# Substitutions in a minibinder against Coenzyme PQQ synthesis D

The target is Coenzyme PQQ synthesis D from Actinomycetes, or possibly one domain of it.

Target sequence: MRLKEGLEIVDVEDGRVLLDSRKGVYWHLNASAIGVLEALAQGRTVDDVVRDVVRQTGADEAVVRADHVELVRELRKARLITGEPS

Starting binder sequence: DEEGAVFKAVIRLHSKEVIRLLRIMASPRKFTKREIKEVFEIVMRILRGNKEVAKILEELRNYISLIRIRLKGDKVHVVIFAQGKKYLVIIEQ

In silico complex, binder last:
Amino acid sequence: MRLKEGLEIVDVEDGRVLLDSRKGVYWHLNASAIGVLEALAQGRTVDDVVRDVVRQTGADEAVVRADHVELVRELRKARLITGEPS
Amino acid sequence: DEEGAVFKAVIRLHSKEVIRLLRIMASPRKFTKREIKEVFEIVMRILRGNKEVAKILEELRNYISLIRIRLKGDKVHVVIFAQGKKYLVIIEQ
Repeated sequence: MRLKEGLEIVDVEDGRVLLDSRKGVYWHLNASAIGVLEALAQGRTVDDVVRDVVRQTGADEAVVRADHVELVRELRKARLITGEPS
Repeated sequence: DEEGAVFKAVIRLHSKEVIRLLRIMASPRKFTKREIKEVFEIVMRILRGNKEVAKILEELRNYISLIRIRLKGDKVHVVIFAQGKKYLVIIEQ
């Protein structure tokens, strides 16, 4: 997986800002969201990532899963991620 | 118009920051990295300056993974994604 070509990427204190200049849409991803993208690029599943987060934090699995599923859905709809997750 | 938002607010401001934000986002030219960062920073300052929205941001501070910012017409639509939910804030003059 890689970020779509044509994105302008800027590091900020808490994550990255991505501009899809053709659509005029700005996305901010925090460090955790960047970590999820990297894990998926390495071939890990959303289930693996959710389980790790729950194990590390003790957070409610349903809440963690819903957050990650929605994140991946929105990134795919925005075409910010391509390749491996398909 | 973001479907399924559990919270919606409108921030109306007549400020130099909103003018600057709209000028950058409506520009037909390529943006510098400084301008891209500035859009995000201005948006966050506006959100934090609104009492109702700032309260939501504080409640969600460790759960916000993704923020989408786009210009629709003459209004800036900000969608905050947290805990599988969407929170919509519209910034306008």

Every structure and outcome here is a computed prediction, with no measurement behind it.

1. Were the binder to carry I36K, how would it fare against the starting design? Ile36, on its second helix, nestles among the target's Glu8, Val10, Val17, Leu19 and Tyr26. Predicted binding is far worse, and the candidate cannot be placed reliably on the target. This mostly nonpolar patch probably offers little to offset the cost of burying a charge.

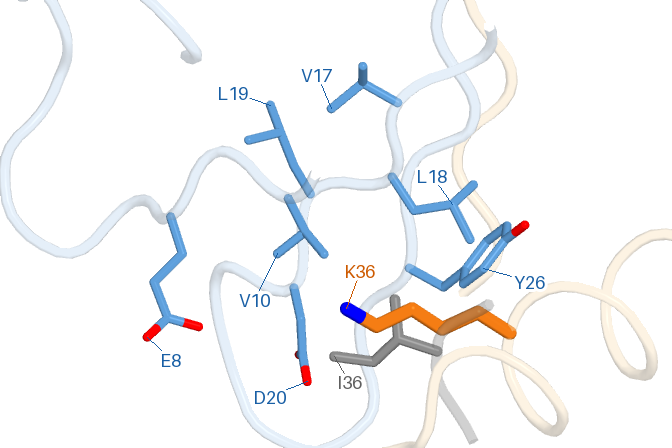
I36K beside target Glu8, Val10, Val17, Leu18, Leu19, Asp20 and Tyr26, with the old side chain gray, the new one orange and target residues blue. Here and below, any dashes link polar atoms that lie close in one sampled model; a bond that most other predictions lack is treated as absent in the text.

2. Should K86M go into affinity maturation? Lys86, on the binder's fourth strand, forms a salt bridge with target Glu74 and lies near the like-charged target Lys77. No; it is predicted to undermine binding severely. No trustworthy complex emerges. Methionine keeps much of lysine's length without its charge, which suggests that the salt bridge outweighs any repulsion.

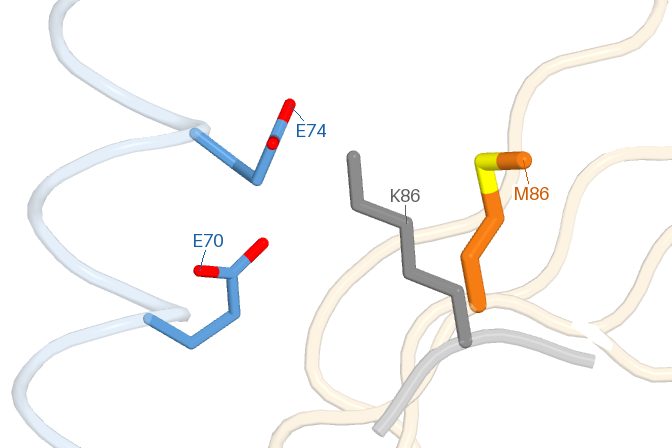
K86M laid onto the earlier design's pose, with target Glu70 and Glu74.

3. Briefly, what does K86H, replacing the same partner of target Glu74, do to binding? It greatly impairs it in the prediction, leaving the binder's position uncertain. Histidine is polar, but shorter than lysine and mostly neutral, so it is probably a poor substitute in a salt bridge.

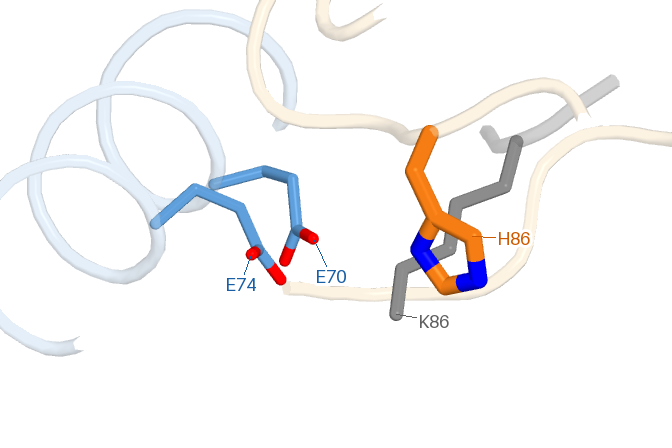
K86H superimposed on the earlier design's pose, near target Glu70 and Glu74.

4. How would a binder carrying F40Y compare with the starting design? Phe40, on the second helix, rests against target Val12, Val17 and His28. The two are predicted to be on par. Tyrosine keeps these contacts and adds hydrogen bonds to target Asp14 and His28, which may only repay the cost of taking its hydroxyl out of water. The substitution is not kept.

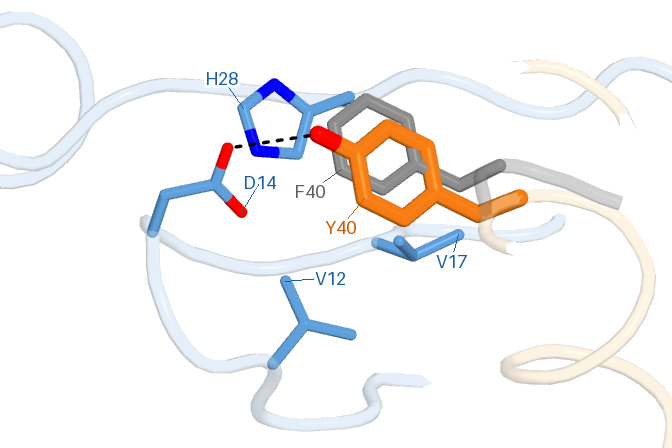
F40Y with target Val12, Asp14, Val17 and His28.

5. Is F40E worth taking forward, with an acid replacing the ring that meets target Val12, Val17 and His28? No; modelled binding falls sharply. Glutamate still touches Val17 and His28 but loses Val12, while binder Ile69 gains contact with target Tyr26. The likely cost is a carboxylate partly shielded from water beside nonpolar Val17.

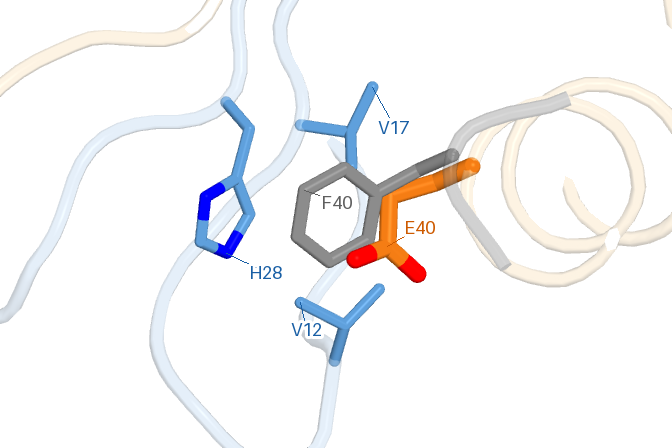
F40E with target Val12, Val17 and His28.

6. What does I36L mean for binding, given that the binder's isoleucine touches target Glu8, Val10, Val17, Leu19 and Tyr26? The prediction is a large loss. Leucine keeps all these neighbours except Val17, and binder Phe31 gains contact with target Tyr26. Since both leucine and lysine fare badly, the site seems to need isoleucine's shape as well as its nonpolar character.

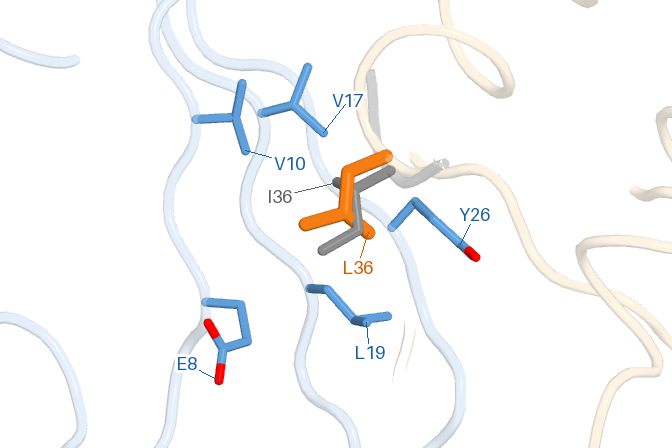
I36L among target Glu8, Val10, Val17, Leu19 and Tyr26.

7. Were the binder to carry V39L, how would it fare? Val39, on its second helix, leans on target Tyr26. The candidate is expected to bind worse than the starting design. Leucine still meets Tyr26, and contacts appear between binder Lys30 and target Glu8 and between binder Phe31 and target Tyr26. The larger side chain may nudge the helix into a poorer fit despite these additions.

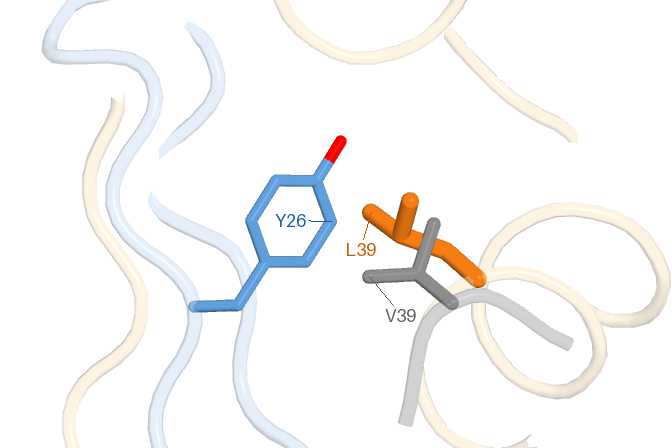
V39L beside target Tyr26.

8. Should V39D, changing the same neighbour of target Tyr26, enter affinity maturation? It is optional; predicted binding is about the same, and valine stays. Aspartate holds the contact with Tyr26 and adds a hydrogen bond to it, which may compensate for the charge. Set beside leucine, this suggests that compactness matters more here than polarity.

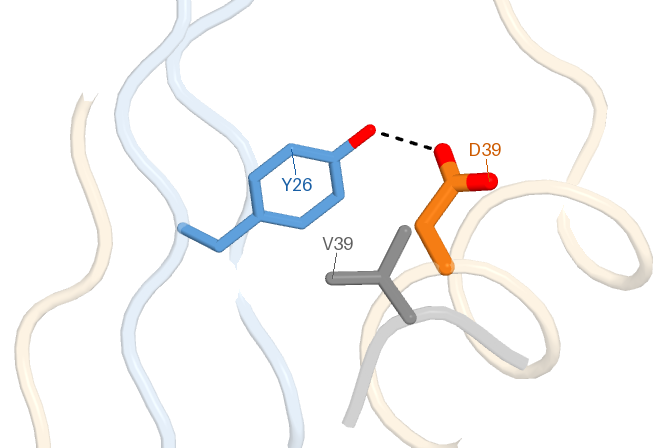
V39D beside target Tyr26.

9. In short, how does K86A affect binding when it trims away the lysine paired with target Glu74? Predicted binding suffers heavily, and no dependable arrangement of the two proteins is found. Methionine, histidine and alanine differ in size but all lack lysine's full positive charge, the likeliest common cause.

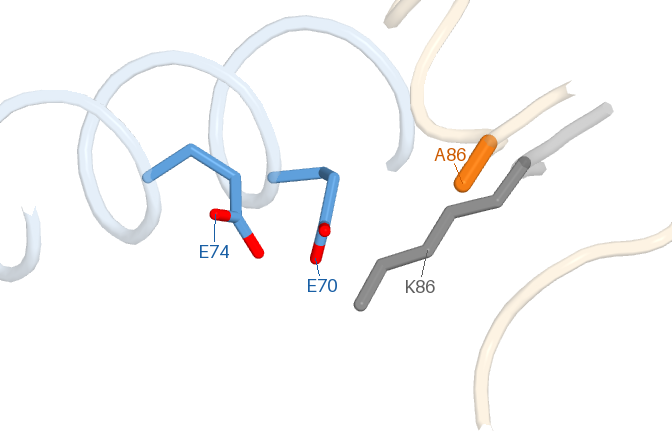
K86A placed on the earlier design's pose, with target Glu70 and Glu74.

10. How would the binder fare with F40A, which removes the ring lying against target Val12, Val17 and His28? It is predicted to do far better than the starting design and becomes the best design so far. Alanine touches only Val17, and binder Lys37 loses target Val12. Farther away, binder Tyr63 takes over from Ile64 a backbone hydrogen bond to target Asn30 and meets target Asp67, while Ile64 reaches target Ser32. A small, uncharged side chain may let the binder settle in a way that phenylalanine, tyrosine and glutamate do not. F40A is carried forward.

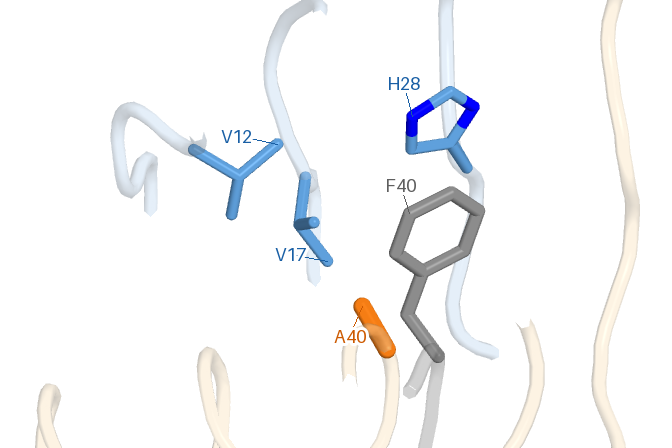
F40A with target Val12, Val17 and His28.

11. Does S65V deserve a place alongside F40A? Ser65, in a binder loop, hydrogen-bonds to target Asn30 through both backbone and side chain. It is optional; computed binding hardly moves, and serine stays. Valine preserves the backbone bonds and rests against Asn30, while binder Lys37 and Met44 gain contact with target Val12 and His28, respectively. The backbone probably does the main work here.

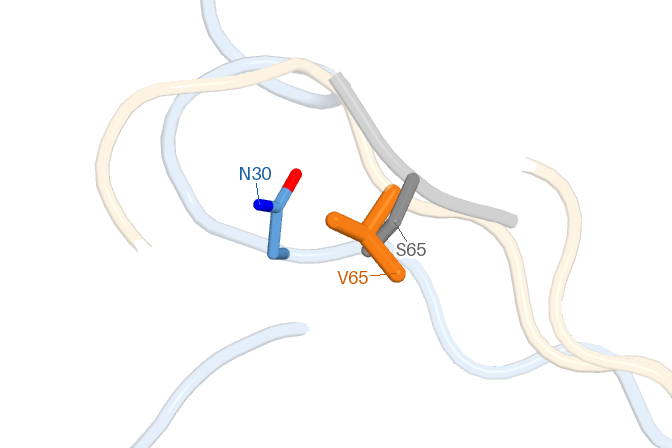
S65V beside target Asn30.

12. What is the effect of L66S on binding? In the best design so far, Leu66 of the second strand sits against target Trp27, Leu29, Glu74 and Leu75. The prediction is a steep decline, with no convincing bound structure. Small, polar serine probably leaves this largely hydrophobic hollow unfilled.

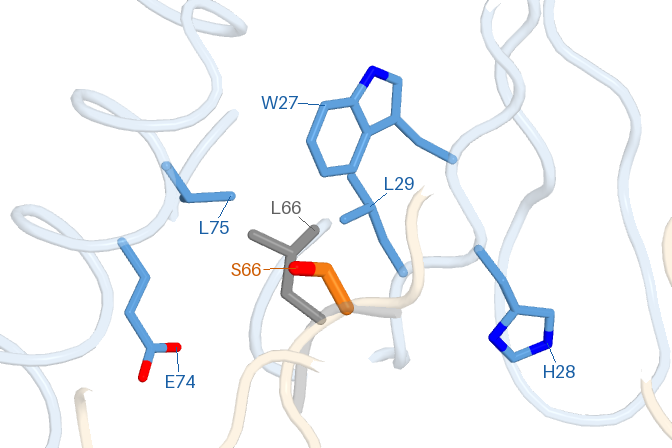
L66S among target Trp27, His28, Leu29, Glu74 and Leu75.

13. Were the binder to carry F31W, enlarging a loop residue that touches target Leu19, how would it compare? It is expected to match the best design so far and is not adopted. Tryptophan keeps Leu19 and also reaches target Gly24, but the extra contact apparently adds little.

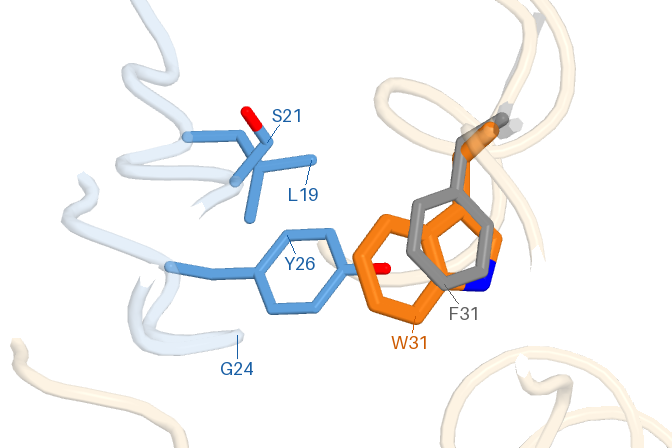
F31W with target Leu19, Ser21, Gly24 and Tyr26.

14. Should K33G be taken forward? Lys33, on the binder's second helix, lies against target Val10 and hydrogen-bonds to the backbone of target Ile9. It is optional; modelled binding seems unaffected, and lysine stays. Glycine only grazes Val10, while binder Lys37 regains target Val12. Either the lost contacts contribute little or the regained one makes up for them.

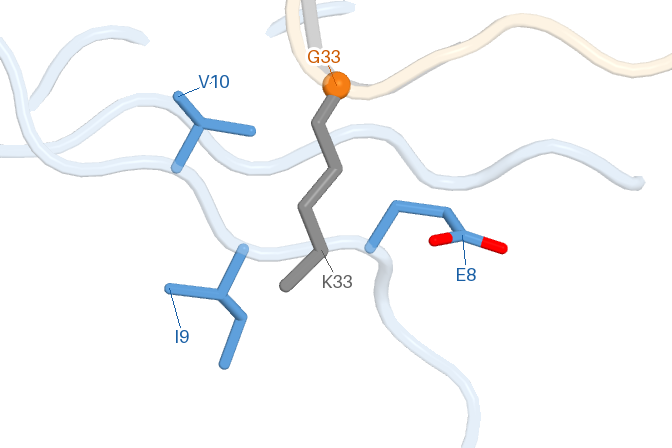
K33G with target Glu8, Ile9 and Val10.

15. Briefly, what does I64P do? In the best design so far, loop residue Ile64 touches target Ser32, Ala33, Asp67, His68 and Leu71, and its backbone hydrogen-bonds to Asp67. There is essentially no effect on predicted binding, so it is not kept. Proline has the same neighbours but cannot donate that backbone bond. Its rigidity may offset the loss.

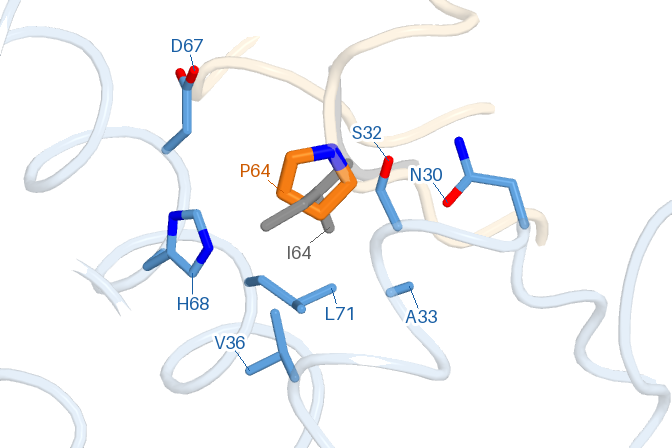
I64P among target Asn30, Ser32, Ala33, Val36, Asp67, His68 and Leu71.

16. How would a candidate with Y63S fare against the best design so far? Tyr63, in the same binder loop, lies against target Asp67 and makes a backbone hydrogen bond to target Asn30. Predicted binding is far worse, and the model cannot settle on a placement. Serine has the same backbone groups, so the missing ring is the likely cause, perhaps because it steadies the loop against the target.

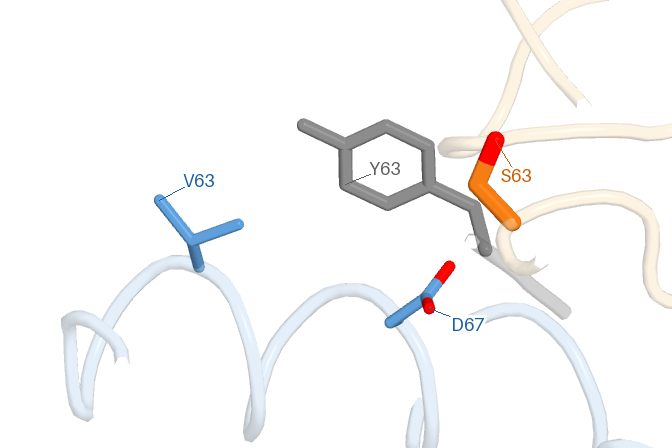
Y63S overlaid on the earlier design's pose, with target Val63 and Asp67.

17. Does R70T belong in affinity maturation? Arg70, on the binder's second strand, touches target Val25. It is optional; computed binding is much the same, and arginine stays. Threonine also meets Val25, suggesting that this contact needs neither length nor charge.

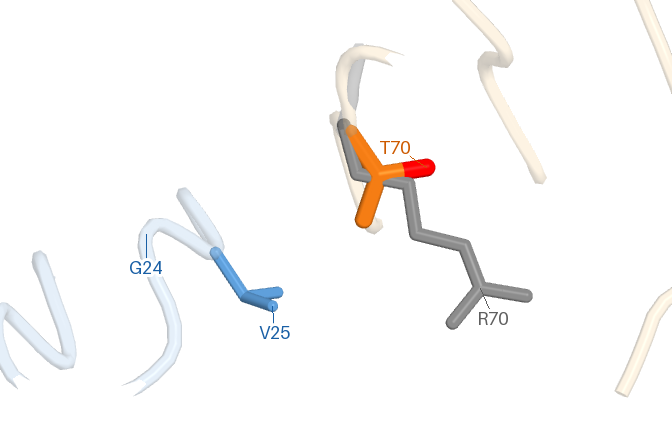
R70T with target Gly24 and Val25.

18. What does I64N do to binding, placing an amide where the binder's isoleucine meets target Ser32, Ala33, Asp67, His68 and Leu71? It is predicted to improve it, and the substitution is kept. Asparagine hydrogen-bonds to Ser32, Asp67 and the backbone of Ala33, while retaining the backbone bond to Asp67 and contact with Ala33, Asp67 and Leu71. Binder Tyr63 gains a backbone hydrogen bond to target Ser32, binder Phe81 loses target Trp27, and binder Lys86 is no longer close to target Lys77. The amide probably satisfies polar groups that isoleucine and proline can only cover.

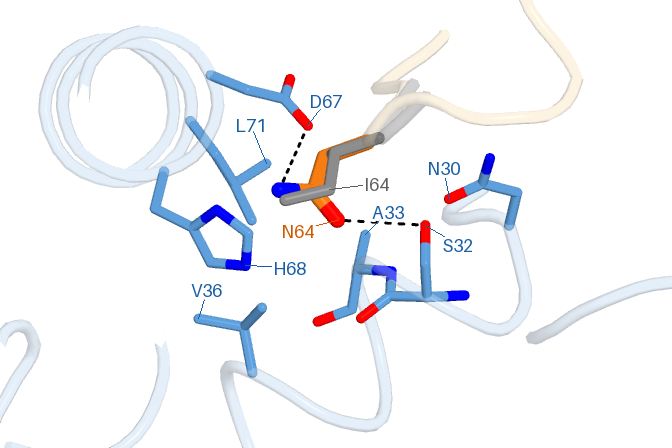
I64N among target Asn30, Ser32, Ala33, Val36, Asp67, His68 and Leu71.

The best design overall carries F40A and I64N. It is predicted to bind far better than the starting design, and its interface is modelled with confidence.

Final binder sequence: DEEGAVFKAVIRLHSKEVIRLLRIMASPRKFTKREIKEVAEIVMRILRGNKEVAKILEELRNYNSLIRIRLKGDKVHVVIFAQGKKYLVIIEQ

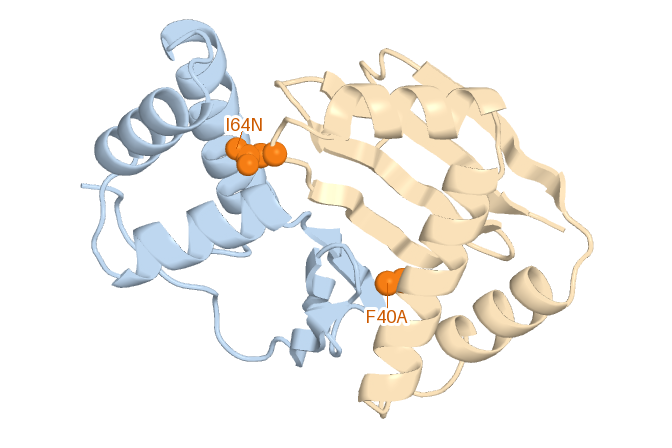
The whole final complex, with the target pale blue, the binder pale orange and the side chains that differ from the start as orange spheres.

The predictions favor a binder that pairs a strand with the target's own and supports it with well-fitted nonpolar side chains. The backbones of binder Ser65, Ile67 and Ile69 bond to those of target Asn30, His28 and Tyr26, respectively. Binder position 36 does best with isoleucine, on the patch around target Val10, Val17, Leu19 and Tyr26. Position 66 favors a sizeable hydrophobic residue such as leucine, against target Trp27, Leu29 and Leu75.

Elsewhere on the binder, the predictions favor a small, uncharged residue at 40, a compact one at 39, the tyrosine ring at 63, and an amide at 64 that can bond to target Ser32, Ala33 and Asp67. Lysine is preferred at 86, probably for its charge near target Glu74, although those comparisons use the starting design and the salt bridge is not among the final model's contacts. Binder positions 31, 33, 65 and 70 each tolerate the one alternative tried.

The changes to avoid, by these predictions, are lysine or even leucine at 36, leucine's extra bulk at 39, glutamate at 40, serine at 63 or 66, and a neutral residue at 86. Added contacts alone are a poor guide, since the large predicted gain comes from making a side chain smaller.